The target is RuvC from Alphaproteobacteria, an endodeoxyribonuclease that cuts the four-way DNA junctions formed during recombination. The site is a set of its strands and the helices flanking them, largely nonpolar but bordered by charged residues.

Target sequence: MGWGVIEKHGSRLSFIGCGVVNSAGDDLAERLLSLHHGLTEVLRAYAPETAAVEQTFVNKDAVATLKLGQARGIALLVPAQFGLGVAEYAPNKVKKTVVGVGHASKDQIKHMVKMQLPSADVSKADAADALAIAICHAHHHTYAAMTLARTGS

Starting binder, a 65-residue minibinder: MVEYYALMLDDRGQWYFVEALRDERGEVREWIVPLRDADEARDYLMEFRREYGLNGRLWIAVKLN

Backbone model:
Amino acid sequence: MGWGVIEKHGSRLSFIGCGVVNSAGDDLAERLLSLHHGLTEVLRAYAPETAAVEQTFVNKDAVATLKLGQARGIALLVPAQFGLGVAEYAPNKVKKTVVGVGHASKDQIKHMVKMQLPSADVSKADAADALAIAICHAHHHTYAAMTLARTGS
Amino acid sequence: MVEYYALMLDDRGQWYFVEALRDERGEVREWIVPLRDADEARDYLMEFRREYGLNGRLWIAVKLN
Repeated sequence: MGWGVIEKHGSRLSFIGCGVVNSAGDDLAERLLSLHHGLTEVLRAYAPETAAVEQTFVNKDAVATLKLGQARGIALLVPAQFGLGVAEYAPNKVKKTVVGVGHASKDQIKHMVKMQLPSADVSKADAADALAIAICHAHHHTYAAMTLARTGS
Repeated sequence: MVEYYALMLDDRGQWYFVEALRDERGEVREWIVPLRDADEARDYLMEFRREYGLNGRLWIAVKLN
């Protein structure tokens, strides 16, 4: 589970941090607790104002699909425990926003993340992808959308 | 003047803060400050931002494996 944090000041985006939360443990419950704890520590450290995730694909590997669903559950639950809603973005939308084409390669994504966030550490692919999602979120999250969301409390 | 800053968590679980400050002559100096845990990391980040008047909004994104 990769994560990335940016600072948004008007139209300016700046890199703040990134990393990976790895699961640890021999059974599923221990691995889920490990992911929950790791992401909770990240949110506690940065106190972010809003959160985003990339939408997941269903694939023919049932084990991989279940594992992604379990990780997705943690990625939605932890921000909710901090009072955050989670915006979700399709992979093609993330790539189109950051690179300009929906079928961008991982190298193209890393390059454009570094161009837009010059101080970013893009050495880990999952963290670089998380920063791309954050850039996408910054471009699509508007005052009008925030105003509509506030009516739901 | 702050040129850039970051709060980082490495793959061994070590928190550290990076600050790069530009002086009046245009020289940038970089410091790396190790931090014990997420609570110290938050406190350091928020105090640094307060000290330098940094009021941008912090946004997080998560990538699933």

All structures and binding effects here are computed, not measured. Each round makes substitutions in the incumbent, the best binder so far.

## Round 1

Binder Y5 hydrogen-bonds to target E7 and touches I16, while binder R42 lies against target R44 and A45. Is Y5->Q/R42->Y likely to reinforce the interaction?

Result: No, it likely undermines it severely. The variant has no reliable modelled placement, so its contacts cannot be read, and neither substitution can be singled out.

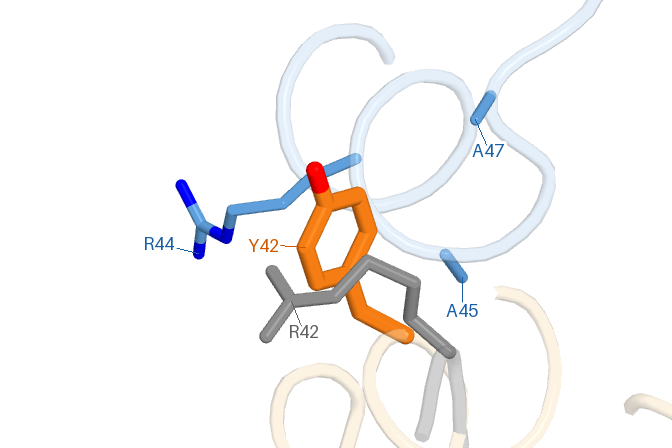
R42->Y, laid onto the incumbent's pose near target R44, A45 and A47, with the old side chain gray, the new one orange and target residues blue. In every panel, a dashed line is a polar contact in that particular model; a bond that most other predictions lack is treated as absent in the text.

## Round 2

Binder A6 touches target F15. Binder V62, in the fourth strand, touches target M1 and pairs its backbone with A52. Does A6->S/V62->M leave predicted binding better or worse?

Result: Better, and this becomes the incumbent. S6 adds target I16, and M62 reaches target L39 and A75. Methionine's longer, flexible chain plausibly fills nonpolar space that valine cannot, though the credit belongs to the pair.

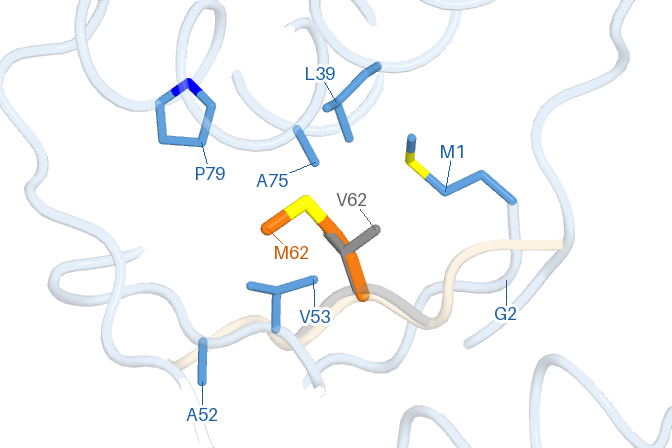
V62->M among target M1, L39, A52 and A75.

## Round 3

Binder R57 pairs its backbone with target K8 and rests against E49. Binder L64 touches target M1, V53, T56, A71 and R72. Does R57->E/L64->F improve predicted binding?

Result: No, it is roughly neutral, and the incumbent stays. F64 adds target A75, while E57 keeps the backbone bond but puts a negative charge beside target E49. Both effects could be small, or they could cancel.

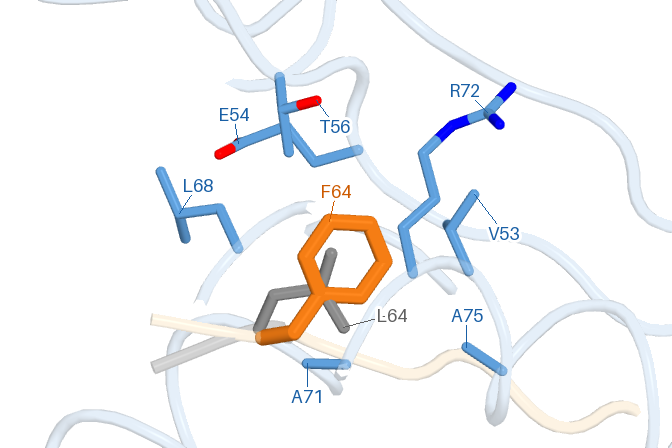
L64->F among target V53, T56, A71, R72 and A75.

## Round 4

Binder L58 touches target E7 and I16 and pairs its backbone with E49. How does L58->W rate for predicted binding?

Result: Very harmful, most likely. W58 adds target V5, Y46 and P48, including a hydrogen bond to the Y46 backbone, but neighbouring binder W59 loses target H141. The bulky ring may strain the strand's fit despite the added contacts.

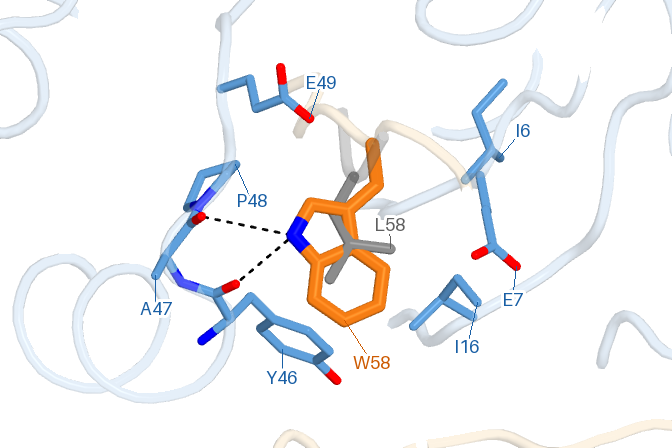
L58->W among target E7, I16, Y46, P48 and E49.

## Round 5

Binder W15 covers target V42, A45 and Y46, while binder N65 only grazes target M1, L68 and D126. Is W15->Y/N65->Y likely to reinforce the interaction?

Result: No, it likely undermines it. Y15 retains only target A45, binder L45 loses target Y46, and Y65 remains peripheral. Thinner coverage of this helix is a plausible cause, though the substitutions are not separated.

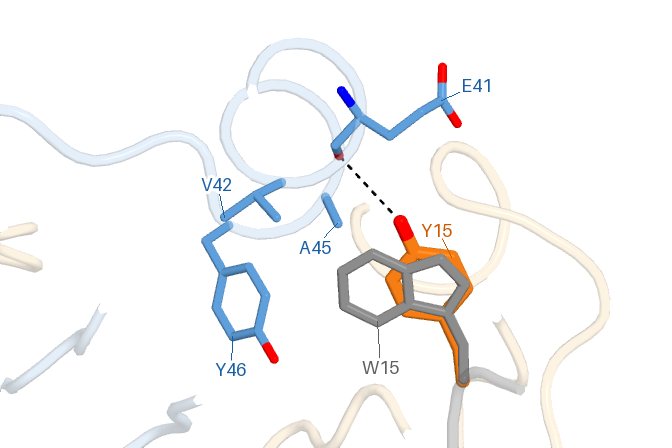
W15->Y beside target V42, A45 and Y46.

## Round 6

Binder I60 nestles among target V5, L43, P48 and A51. Binder K63 forms a salt bridge with target E54 and touches G2, D129, A130 and I133. Does I60->V/K63->R leave predicted binding better or worse?

Result: Worse. V60 keeps the same neighbours with less bulk. R63 gains a salt bridge to target D129 but approaches the positive K106. Looser packing, repulsion or both could be responsible.

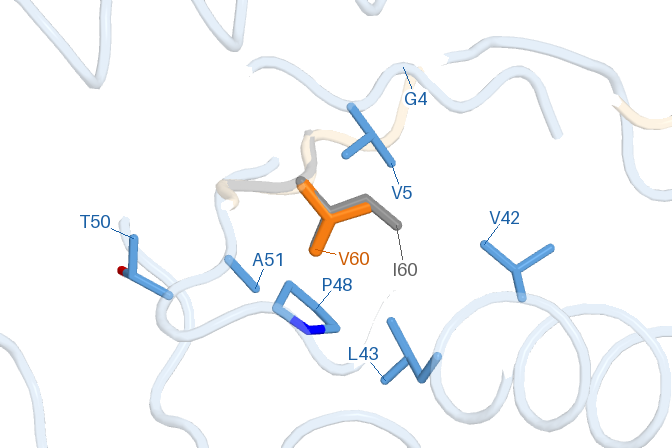
I60->V among target V5, L43, P48 and A51.

## Round 7

Binder L7 touches target A45 and Y46 and makes backbone hydrogen bonds to I16 and Y46. Binder D11 forms a salt bridge with target K124. Does L7->I/D11->Q improve predicted binding?

Result: No, it makes it much worse. I7 keeps the hydrogen bonds but loses target A45, uncharged Q11 hardly reaches target K124, and binder L9 loses target W3. Both the altered packing and the missing charge pair may contribute.

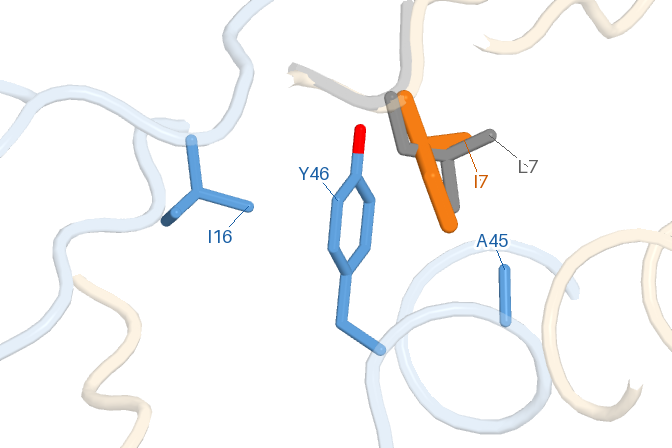
L7->I beside target I16, A45 and Y46.

## Round 8

Binder L58 lies against target E7 and I16, with its backbone bonded to E49. How does L58->I rate for predicted binding?

Result: Neutral, most likely, so leucine stays. I58 keeps the backbone bond and trades those side-chain contacts for target P48. Given tryptophan's failure, size seems to matter more here than the exact partners.

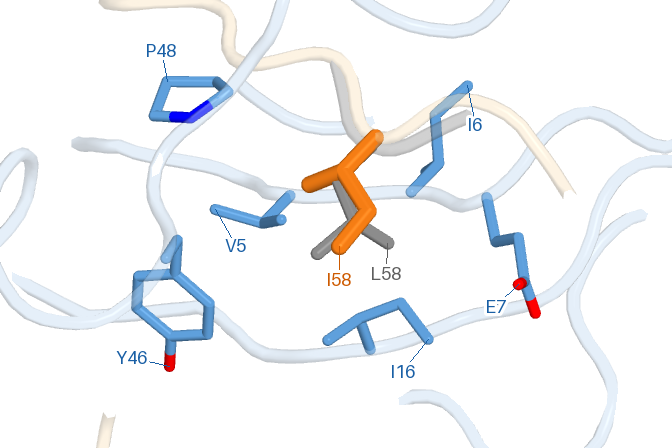
L58->I among target E7, I16 and P48.

## Round 9

Binder D11 pairs with the charge of target K124, and binder W15 spans target V42, A45 and Y46. Is D11->V/W15->L likely to reinforce the interaction?

Result: No, it likely undermines it severely. V11 only brushes target K124, and L15 holds no lasting contact with the target. A salt bridge and a broad nonpolar contact vanish together, so their shares are unknown.

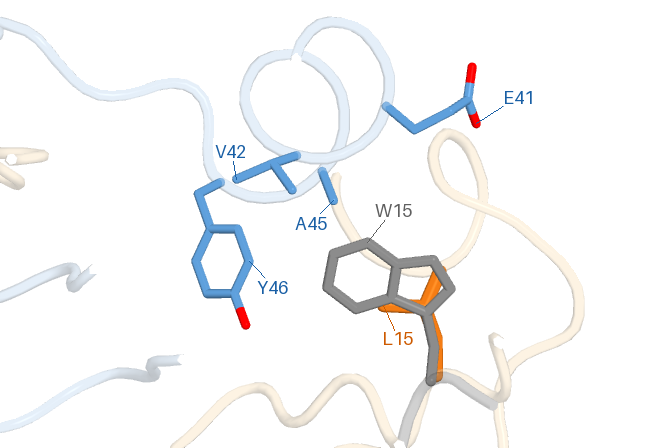
W15->L near target V42, A45 and Y46.

## Round 10

Binder D11 sits in a loop, where its carboxylate meets target K124. Does D11->Y leave predicted binding better or worse?

Result: Much worse, with no trustworthy modelled arrangement of the complex. This single substitution shows that the position is sensitive. Lost negative charge would fit glutamine and valine too, although tyrosine's bulk may add to the damage.

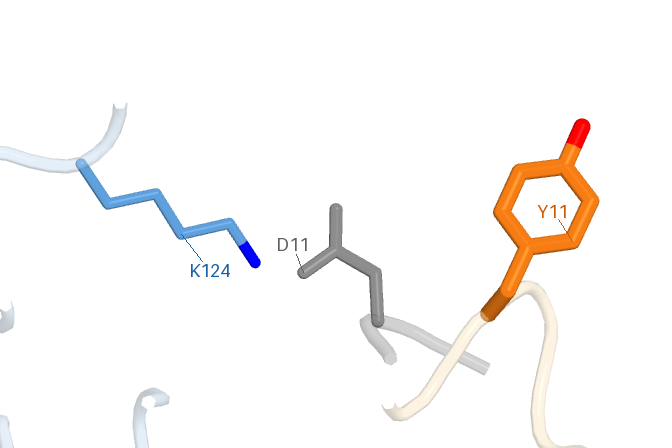
D11->Y, laid onto the incumbent's pose near target K124.

## Round 11

In the incumbent, binder R42 projects from a helix onto target A45. Does R42->E improve predicted binding?

Result: No, it makes it worse. E42 touches target R44 and A45 without forming a salt bridge, and binder W15 loses target V42. The cost may be this indirect disturbance. A nearby opposite charge does not guarantee a useful pairing.

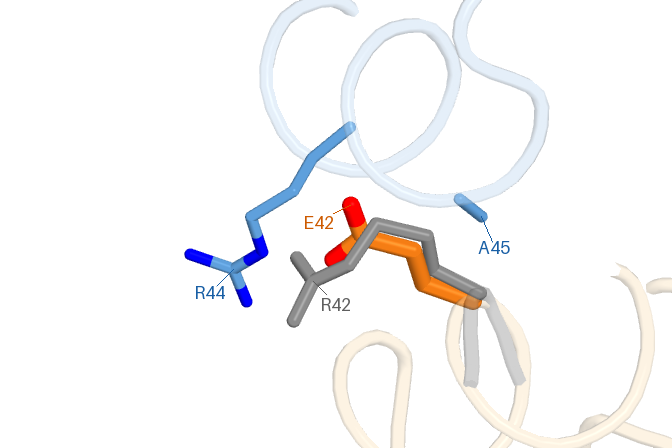
R42->E beside target R44 and A45.

## Round 12

The target partner of binder D11 is K124, held by a salt bridge. How does D11->E rate for predicted binding?

Result: Neutral, most likely, so aspartate stays. E11 preserves the bridge, and its longer chain also rests against the lysine. Every uncharged replacement appears in a much poorer design, suggesting that charge matters more here than length.

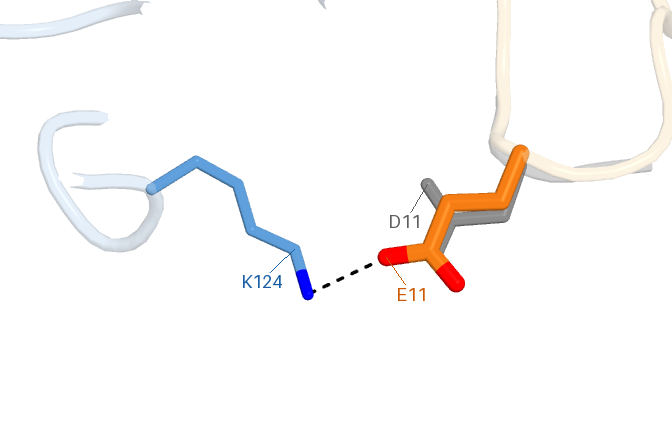
D11->E beside target K124.

## Round 13

Binder S6 touches target F15 and I16, while binder N55 makes only a glancing contact with target H9. Is S6->W/N55->L likely to reinforce the interaction?

Result: No, it likely undermines it. W6 adds target S119 and L55 stays marginal, but binder Y4 loses target S119 and binder L9 loses target W3. The large ring may displace its strand neighbours, though a cost from L55 cannot be excluded.

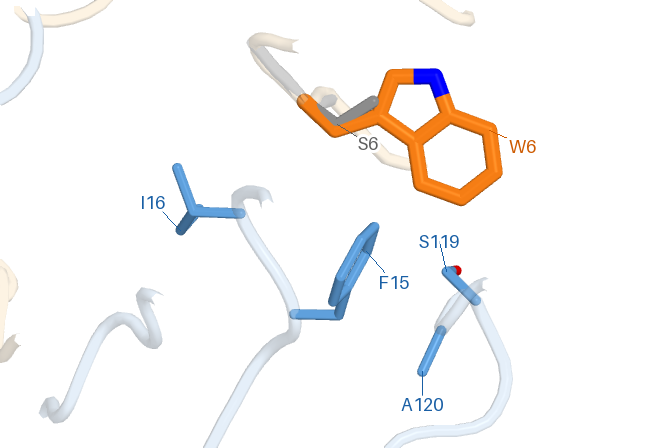
S6->W among target F15, I16 and S119.

## Round 14

Binder D39, on a helix, forms a salt bridge with target R44. Does D39->W leave predicted binding better or worse?

Result: Neither; it looks about equal, and aspartate stays. W39 lies against target R44. Aromatic rings can associate favorably with arginine, which may compensate for the lost bridge.

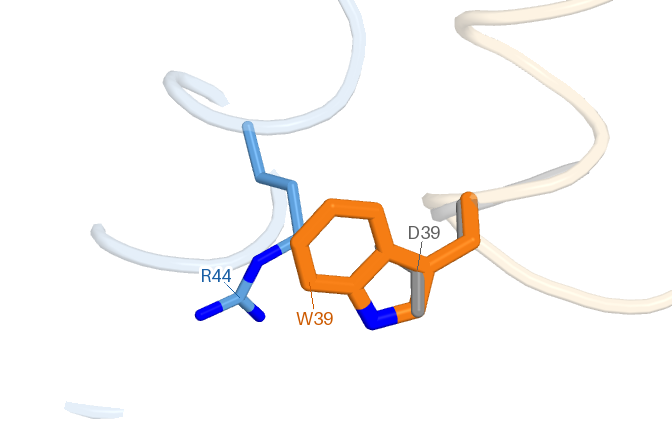
D39->W beside target R44.

## Round 15

Binder R42 rests on the small side chain of target A45. Does R42->F improve predicted binding?

Result: No, it is roughly neutral, and arginine stays. F42 touches target A45 and A47, so positive charge appears dispensable. Tolerance of this ring points toward Y5->Q as the trouble in round 1, but tyrosine's hydroxyl could also matter.

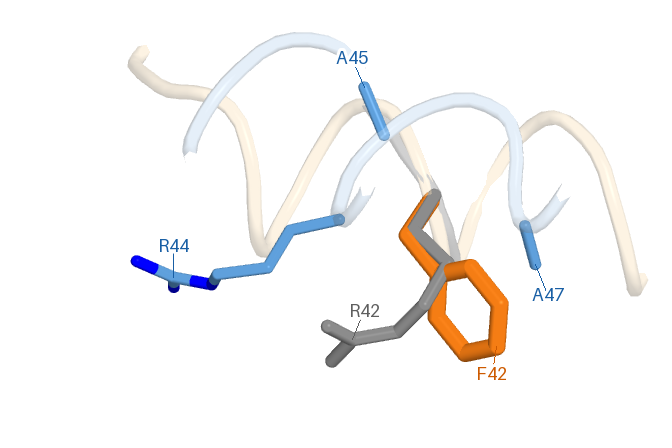
R42->F beside target R44, A45 and A47.

## Round 16

Binder W15 lies across target V42, A45 and Y46, and binder D39 pairs with target R44. How does W15->L/D39->W rate for predicted binding?

Result: Harmful, most likely. W39 again meets target R44, while L15 again finds no stable contact. Because D39->W alone is neutral, W15->L is the probable cause, with leucine apparently too small to reach the helix.

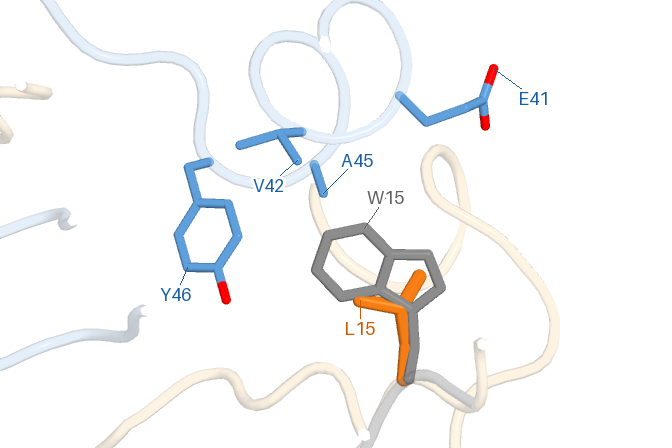
W15->L near target E41, V42, A45 and Y46.

## Round 17

Binder A61 touches target A52, I133 and A134, and binder M62 touches target M1, L39 and A75. Is A61->G/M62->H likely to reinforce the interaction?

Result: No, it likely undermines it. Both backbone pairings survive, but G61 loses its packing and H62 touches only target L39 with its side chain. Glycine may leave a gap and loosen the strand, while polar histidine may suit the nonpolar pocket poorly.

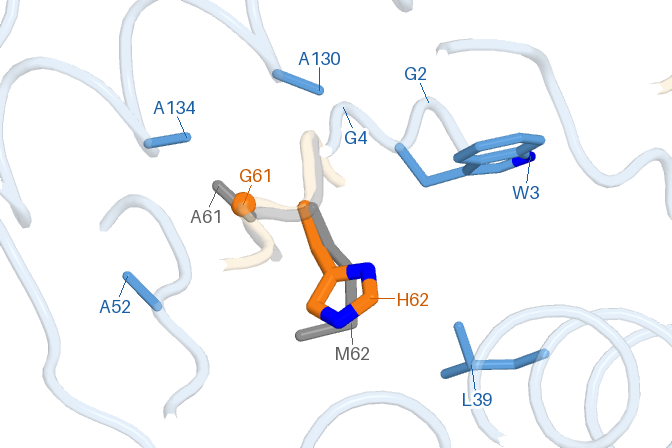
A61->G/M62->H among target G4, L39, A52 and A134.

## Round 18

Binder R57 bonds through its backbone to target K8 and lies against E49. Does R57->E leave predicted binding better or worse?

Result: Better, and this becomes the incumbent. E57 keeps both contacts despite sharing the negative charge of target E49, so the contacts do not explain the gain. The comparison with round 3 suggests that L64->F offsets this benefit.

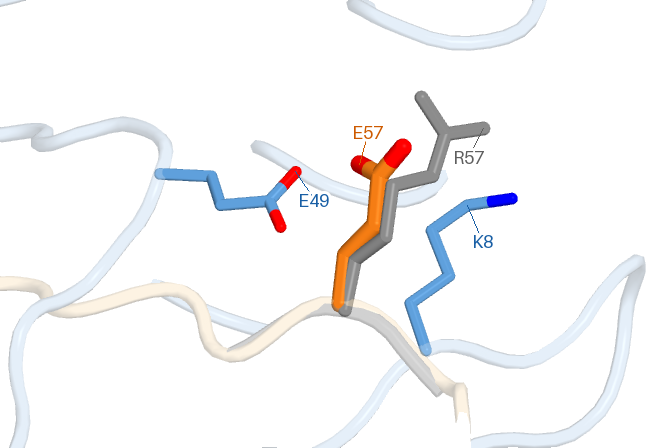
R57->E beside target K8 and E49.

## The overall best design

The best design carries A6->S/V62->M from round 2 and R57->E from round 18. Its predicted binding is far better than the starting binder's, and its interface is modelled with confidence.

Final sequence: MVEYYSLMLDDRGQWYFVEALRDERGEVREWIVPLRDADEARDYLMEFRREYGLNGELWIAMKLN

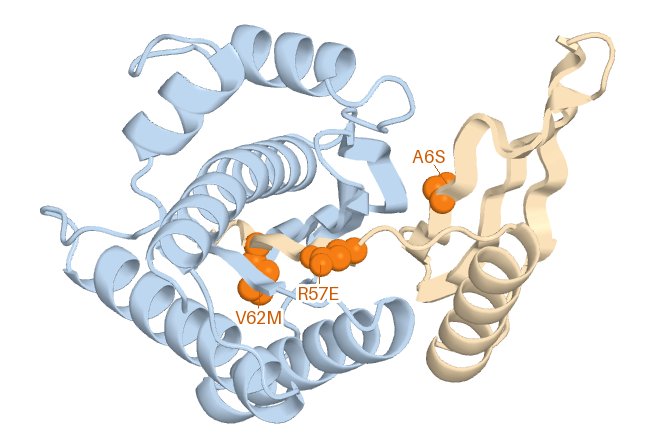
The final complex, with the target pale blue, the binder pale orange and side chains that differ from the start shown as orange spheres.

## What does this target want from a binder?

The predictions favor a central strand, binder residues 57 to 63, whose backbone pairs with target G2 to K8 on one side and E49 to A52 on the other. Its side chains do best as glutamate at 57, leucine or isoleucine at 58, and the nonpolar run I60, A61 and M62, followed by K63 facing target E54. Support for positions 60 to 63 comes from paired substitutions. Binder W59 covers target H137, A138 and H141 but is never varied.

Elsewhere, the predictions favor an acidic residue at binder position 11 for target K124 and tryptophan at 15 for target V42, A45 and Y46. With less certainty, they favor keeping binder Y5, a small residue at 6, and leucine at 7 and 64. Position 39 accepts aspartate or tryptophan, and 42 accepts arginine or phenylalanine.

They weigh against removing the charge at 11, shrinking 15, placing glutamate at 42 or putting tryptophan at 58. Extra contacts alone are a poor guide, especially when a larger side chain costs its neighbours theirs.